Tuning a minibinder against a Colwellia protein

The target is a DUF6265 domain-containing protein from Colwellia.

Target sequence: MLKLIGKAVITAWLLTSANVYAASCASLADLDWLLGHWQTHNQQPATKEHWTKLSEDTFAGTGVTSNKHESLRLLAMSGELFYLAKVAHNPMPIAFKLNQCQQTSQGQSFSFENPAHDFPHTIKYQLHNDNSVTITVSGKSEKAFTIQLYRVKNSAINN

Starting binder: MSEVKELKEKILGRIEEVLSEGNLGPSIGKDYTNLYALISFAKDPESFKELALIFEEYIEDVKDKEFKKFLKKVVKVIKEFLE

Predicted starting complex, target first:
């Protein structure tokens, strides 16, 4: 019993990882850039997303692709982030838990995973330096598809 | 904290009972499984408050009579716990 503890002492260098975890982008406020209106430009099918802040713990989103509507949520619960995706015909959303995020000088990414699903398994939002967004929807080992979104500017939003 | 644990165990246990009966089609079974996951992630009273608000919104879209009734009971149990 105590012999296993001796091996753990030799690897005490693991203490350096705690600060990296605390600095990760894990709060809903790190996604404030998502608020607003977004649309595809020359990509088919056309997609629009609209995100609003309901509270410090909840963003509400809507997604529309070819007249198909999704109700979306970003939800902070108990120190973790969740992406909820609900299609109109299903009463309960599929919940995807944030499992990876990165904030660098090249942009930000947030990856949400549902380990119980084959497809979609992962949904990733990537903010680029030009303020465009790539959404990647992927399965465990299958090909993914992407949606390239651009923020809707004032001159483009008349209605 | 122990009160939150008891709330979670009560709700999760009821979902497990429904799933174990084996009478559900795959679509309704997924609705119960998705609900199970959401309840499992909540660890404090504020999380349950947010879930109750979200579930009240979702109830508007529920077509399956038994799942709608079940979800209403879940919301009621959460609200009673909060007040």
């Amino acid at each position: 019993m105590l012999k296993l503890i001796g091996k753990a002492v030799i690897t005490a260098w693991l203490l350096t990882s705690a600060n990296v975890y605390a600095a990760s982008c894990a709060s809903l406020a790190d996604l404030d850039w998502l608020l607003g209106h977004w649309q595809t430009h020359n990509q088919q099918p056309a997609t629009k997303e609209h995100w609003t802040k309901l509270s410090e713990d909840t963003f509400a989103g809507t997604g529309v692709t070819s007249n198909k509507h999704e109700s979306l949520r970003l939800l902070a619960m108990s120190g973790e982030l969740f992406y909820l995706a609900k299609v109109a015909h299903n009463p309960m959303p599929i919940a995807f838990k944030l499992n990876q995020c990165q904030q660098t000088s090249q942009g930000q990414s947030f990856s949400f995973e549902n380990p119980a699903h084959d497809f979609p398994h992962t949904i990733k939002y990537q903010l680029h330096n030009d303020n465009s967004v790539t959404i990647t929807v992927s399965g465990k080992s299958e090909k993914a598809f992407t949606i390239q979104l651009y923020r809707v500017k004032n001159s483009a939003i008349n209605n | 904290m122990s009160e939150v644990k008891e709330l979670k165990e009560k709700i999760l246990g009821r979902i497990e009972e429904v799933l174990s009966e084996g009478n559900l089609g795959p679509s309704i079974g997924k609705d119960y499984t998705n609900l199970y996951a959401l309840i499992s992630f909540a660890k404090d009273p504020e999380s349950f408050k947010e879930l109750a608000l979200i579930f009240e919104e979702y109830i508007e879209d529920v077509k399956d009579k038994e799942f709608k009734k079940f979800l209403k009971k879940v919301v009621k149990v959460i609200k009673e716990f909060l007040e």

All structures and effects on binding here are computed predictions, not measurements.

Q: Do the binder changes Y58F and D61G bring stronger binding than the starting design?

A: No, predicted binding weakens sharply. In helix 3, F58 loses the tyrosine's contact with target M92, and G61 gives up a salt bridge to target K86. Glycine may also loosen the helix.

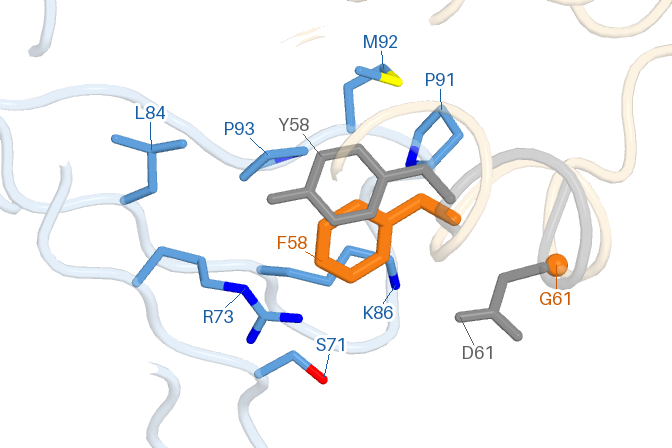
Y58F and D61G near target K86, M92 and P93, with old side chains gray, new ones orange and target residues blue. The close-ups each come from a single predicted structure, whose polar contacts are dashed; the description keeps to bonds found in a majority of the models.

Q: Do A42K and E50M affect how the binder binds?

A: They seem to: predicted binding is far weaker. Loop residue A42 only grazes target M77 and S78, so lysine may crowd that spot, while methionine cannot reproduce E50's hydrogen bond to target T58. The mutant cannot be placed reliably, leaving both explanations tentative.

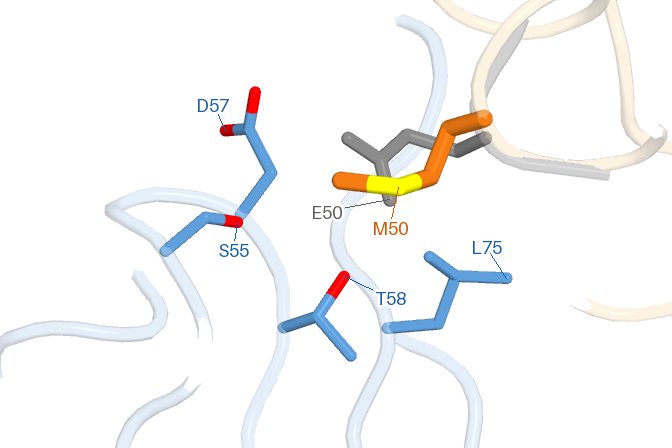
E50M overlaid on the baseline's pose, near target D57, T58 and L75.

Q: Are L38A and S47R expected to increase affinity?

A: No, a large decrease is expected, with no dependable bound arrangement. Alanine probably cannot reach target L84 and P93 as L38 does from helix 2, and arginine may be too bulky beside target M77 and S78.

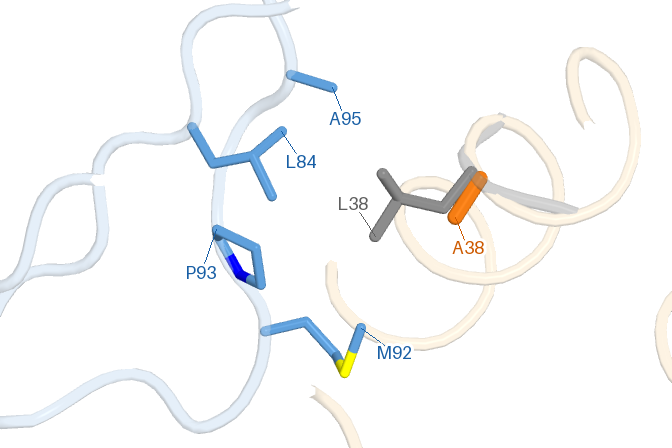
L38A overlaid on the baseline's pose, near target L84 and P93.

Q: What happens to binding with N34Q and L35Y?

A: It is predicted to fall steeply. In helix 2, Q34 loses a hydrogen bond to the backbone of target P93. Y35 still meets target M92, but binder L38 leaves target L84 and P93, suggesting that the larger side chains displace the helix.

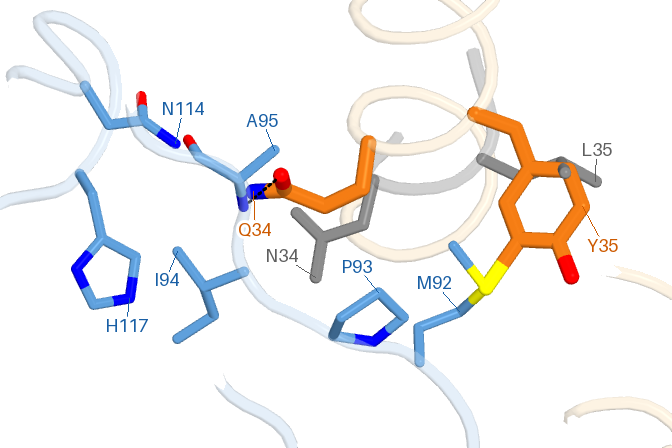
N34Q and L35Y beside target M92, P93 and I94.

Q: Does the mutant with F41L and D61F hold on as well as before?

A: No, its predicted hold is much weaker. Binder L41 keeps target F82 and adds M77, but F61 trades the salt bridge with target K86 for a glancing touch on P91. The lost charge pair is a plausible cost.

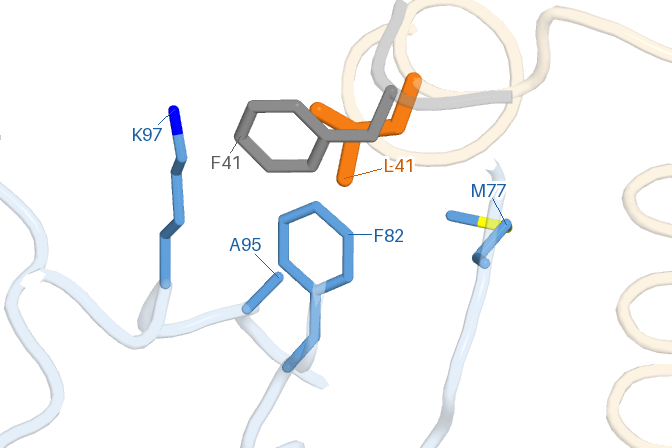
F41L beside target M77 and F82.

Q: Do E57Y and Y58R bring stronger binding than the baseline?

A: No, computed binding weakens greatly, and the binder's placement becomes uncertain. The changes remove the acid paired with target R73 and the ring lying against target K86, M92 and P93. The new arginine may also repel those basic residues.

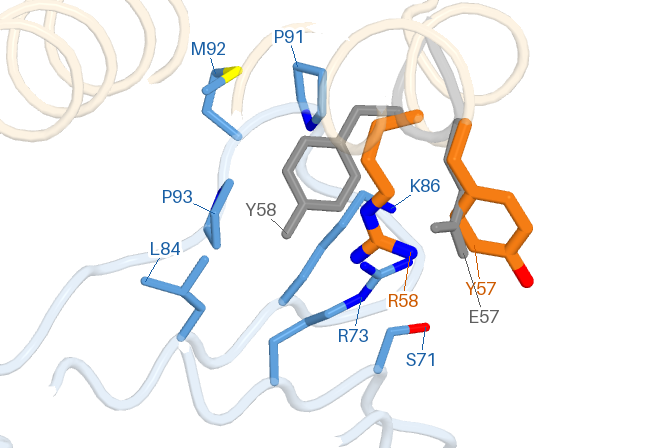
E57Y and Y58R overlaid on the baseline's pose, near target R73, K86 and M92.

Q: Do I28V and S47A make a difference to binding?

A: They seem to: predicted binding improves, and this mutant becomes the baseline. Position 28 in helix 2 has no lasting target contact either way. In helix 3, A47 loses a hydrogen bond to target S78 but stays against M77, whose nonpolar side chain may prefer alanine. Binder S27 and D31 also gain hydrogen bonds to target N90, so the source of the improvement is unclear.

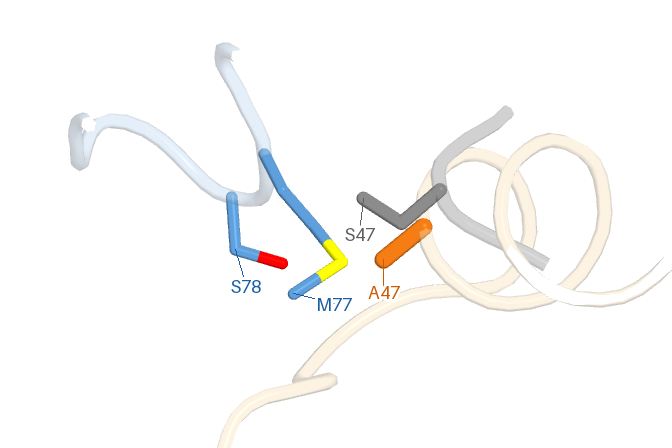
S47A beside target M77 and S78.

Q: Are N34K and E50I expected to raise affinity?

A: Yes, an increase is expected, and both join the baseline. Binder I50 removes a negative charge near target D57 and rests against D57, L75 and M77, plausibly replacing repulsion with nonpolar packing. K34 gives up a hydrogen bond to the target backbone but still touches target M92 and I94. Neither change is tested alone.

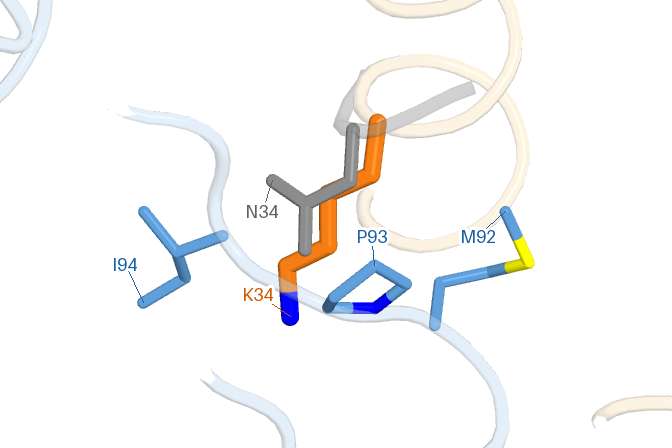
N34K beside target M92, P93 and I94.

Q: What happens to binding with A47E and D61E?

A: It is predicted to plunge, and no reliable complex emerges. Binder E47 would put a charge against nonpolar target M77. E61 keeps its charge, though the extra length could disturb the fit with target K86 and H89.

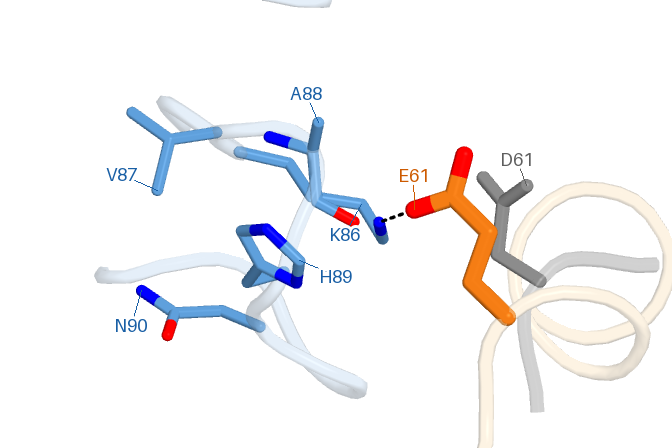
D61E near target K86 and H89.

Q: Does the mutant with F41K and I54L hold on as well as the baseline?

A: No, it is predicted to hold less well. Binder K41 still meets target F82, but lysine is probably a poorer partner for that ring than phenylalanine. In helix 3, position 54 shifts from target L75 to R73.

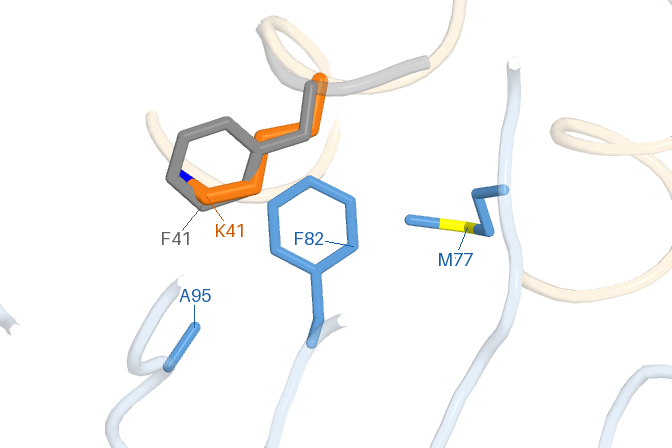
F41K beside target M77 and F82.

Q: Do I54V and Y58M strengthen binding?

A: No, modelled binding weakens. Binder V54 retains target L75, while M58 keeps target K86 and P93 but loses M92. A flexible chain may cover this patch less fully than tyrosine.

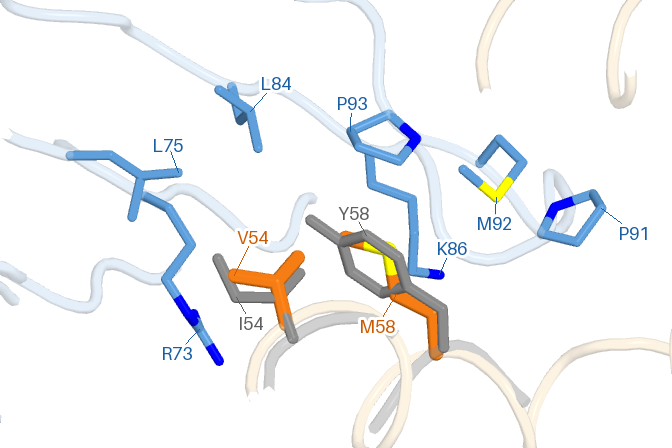
I54V and Y58M near target L75, K86, M92 and P93.

Q: Do D44S and I50S affect binding?

A: They seem to: predicted binding is much poorer. Loop residue S44 loses the hydrogen bond to target S78, and S50 hardly reaches the surface that isoleucine covers at target D57, L75 and M77. Serine may simply be too short.

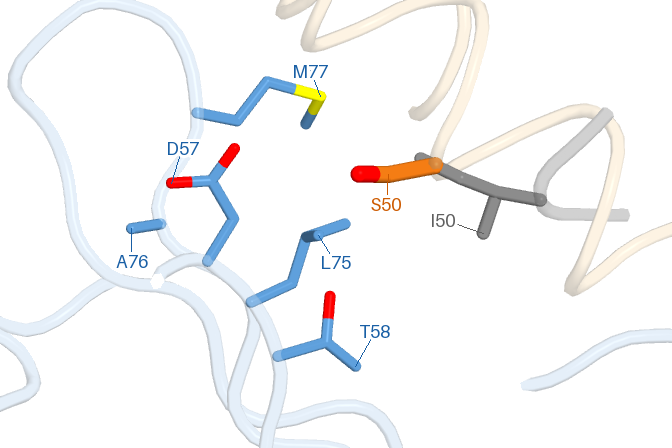
I50S near target D57, L75 and M77.

Q: Should L38N and L51V increase affinity?

A: No, a large decrease is expected, and the binder finds no convincing placement. Asparagine would bring a polar group to nonpolar target L84 and P93, while valine may fall short of target M77.

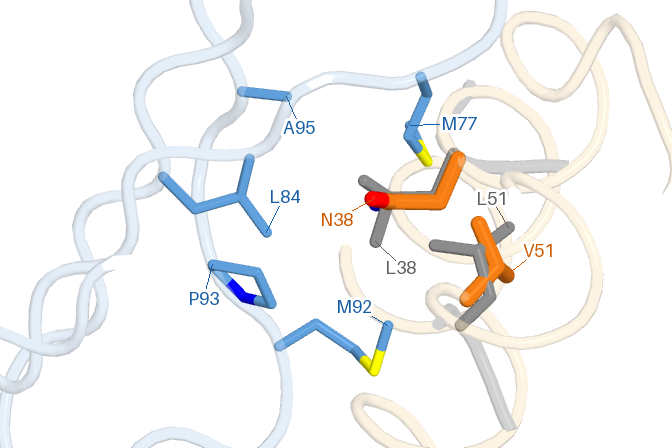
L38N and L51V overlaid on the baseline's pose, near target M77, L84 and P93.

Q: What becomes of binding with A47G and F55Y?

A: It is predicted to drop sharply. Without its methyl group, binder position 47 only brushes target M77, and glycine may destabilize helix 3. Y55 stays against target M92, though burying its hydroxyl could be costly.

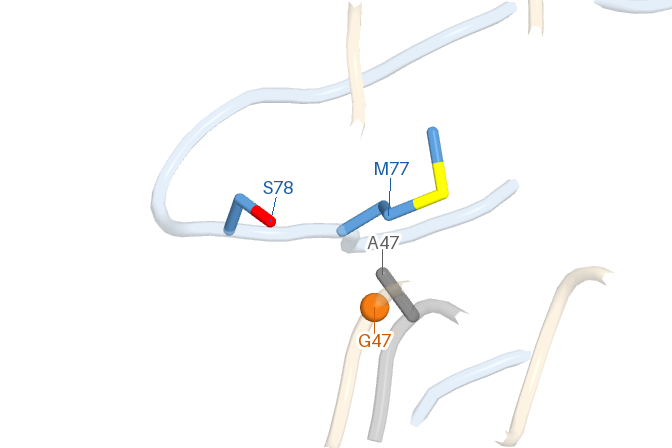
A47G beside target M77 and S78.

Q: Does the mutant with F55L and L71I hold on as well as before?

A: Yes, about as well by prediction, and the baseline stays. Binder L55 only skims target M92, as position 71 in helix 4 does before and after. The ring at 55 thus appears dispensable.

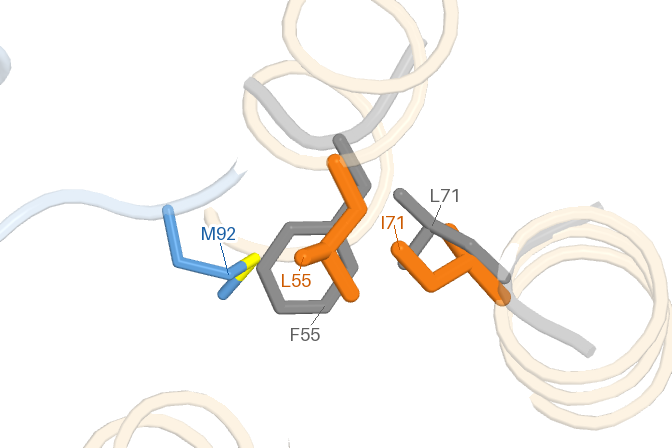
F55L and L71I near target M92.

Q: Do K34S and K43N bring stronger binding?

A: No, predicted binding roughly matches the baseline, which is kept. Binder S34 retains target M92 and hydrogen bonds to the backbone of target P93. Loop position 43 bonds to target S78 through its own backbone, which may explain its tolerance.

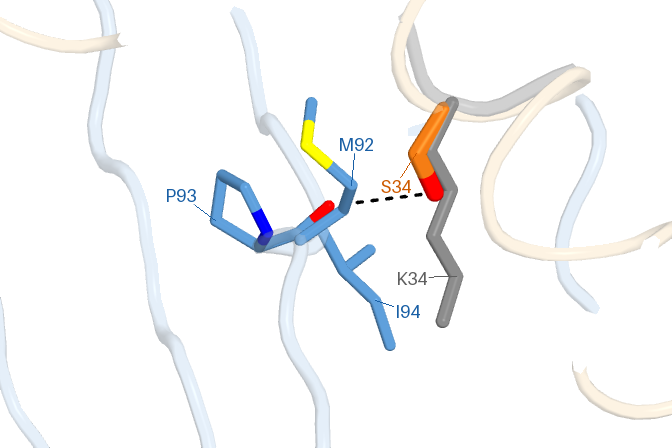
K34S beside target M92, P93 and I94.

Q: Do M1S and I54L alter binding?

A: They seem to: computed binding improves, and both enter the baseline. The contacts do not explain why, since binder position 1 makes no lasting contact and L54 trades packing against target L75 for light touches on R73, L75 and L84. The result does suggest that F41K drove the earlier loss when paired with I54L.

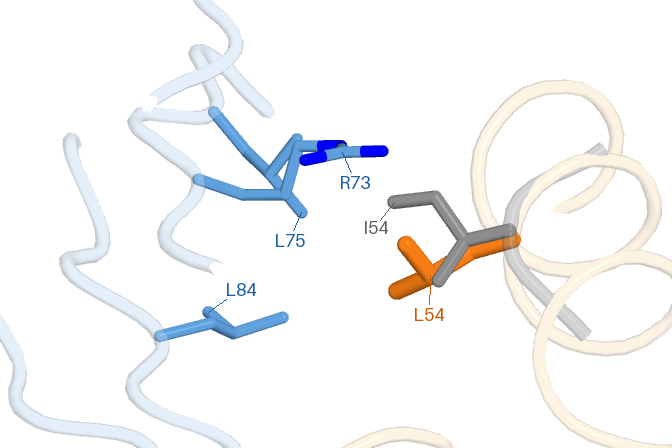
I54L near target R73, L75 and L84.

Q: Are E57N and V62A expected to increase affinity?

A: No, little change is expected, so the baseline stands. Binder N57 loses the salt bridge to target R73, and loop residue A62 draws back from target P91. Binder Y58 and F67 now reach P91, perhaps compensating.

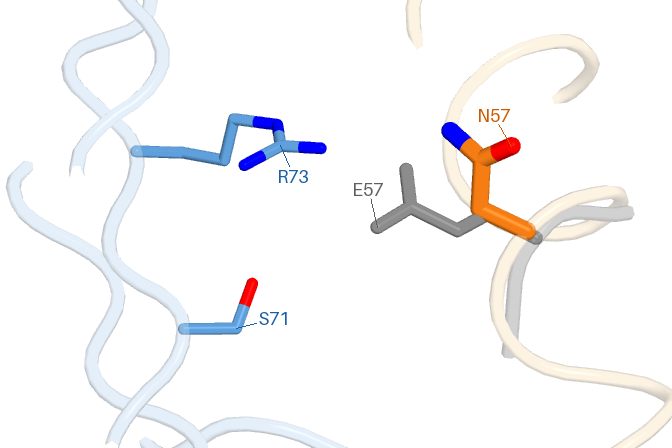
E57N near target S71 and R73.

The best design carries M1S, I28V, N34K, S47A, E50I and I54L, and is predicted to bind far better than the start.

Final binder: SSEVKELKEKILGRIEEVLSEGNLGPSVGKDYTKLYALISFAKDPEAFKILALLFEEYIEDVKDKEFKKFLKKVVKVIKEFLE

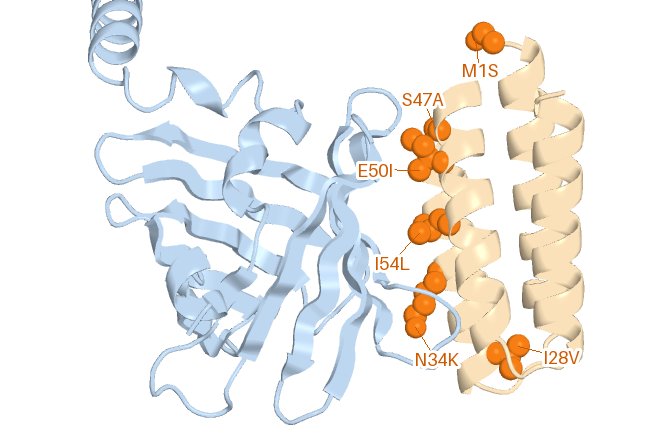
The final complex, with the target pale blue, the binder pale orange and side chains that differ from the start as orange spheres.

The predictions favor a binder whose helices 2 and 3 cover the target's nonpolar strand residues and its P91 to P93 loop. Because changes come in pairs, individual preferences are inferred. Helix 2 appears to want leucine at 38 for target L84 and P93, and phenylalanine at 41 for target F82. Helix 3 does best with alanine at 47, isoleucine at 50 and leucines at 51 and 54 around target L75 and M77, plus tyrosine at 58 across target K86, M92 and P93.

Among polar contacts, the predictions favor keeping binder D61 with target K86 and binder D44 with target S78. Binder positions 34, 43, 57 and 62 look more forgiving. The things to avoid are charge or bulk at 47, an acid facing target D57, glycine in helix 3, and small or polar replacements at 38 and 50.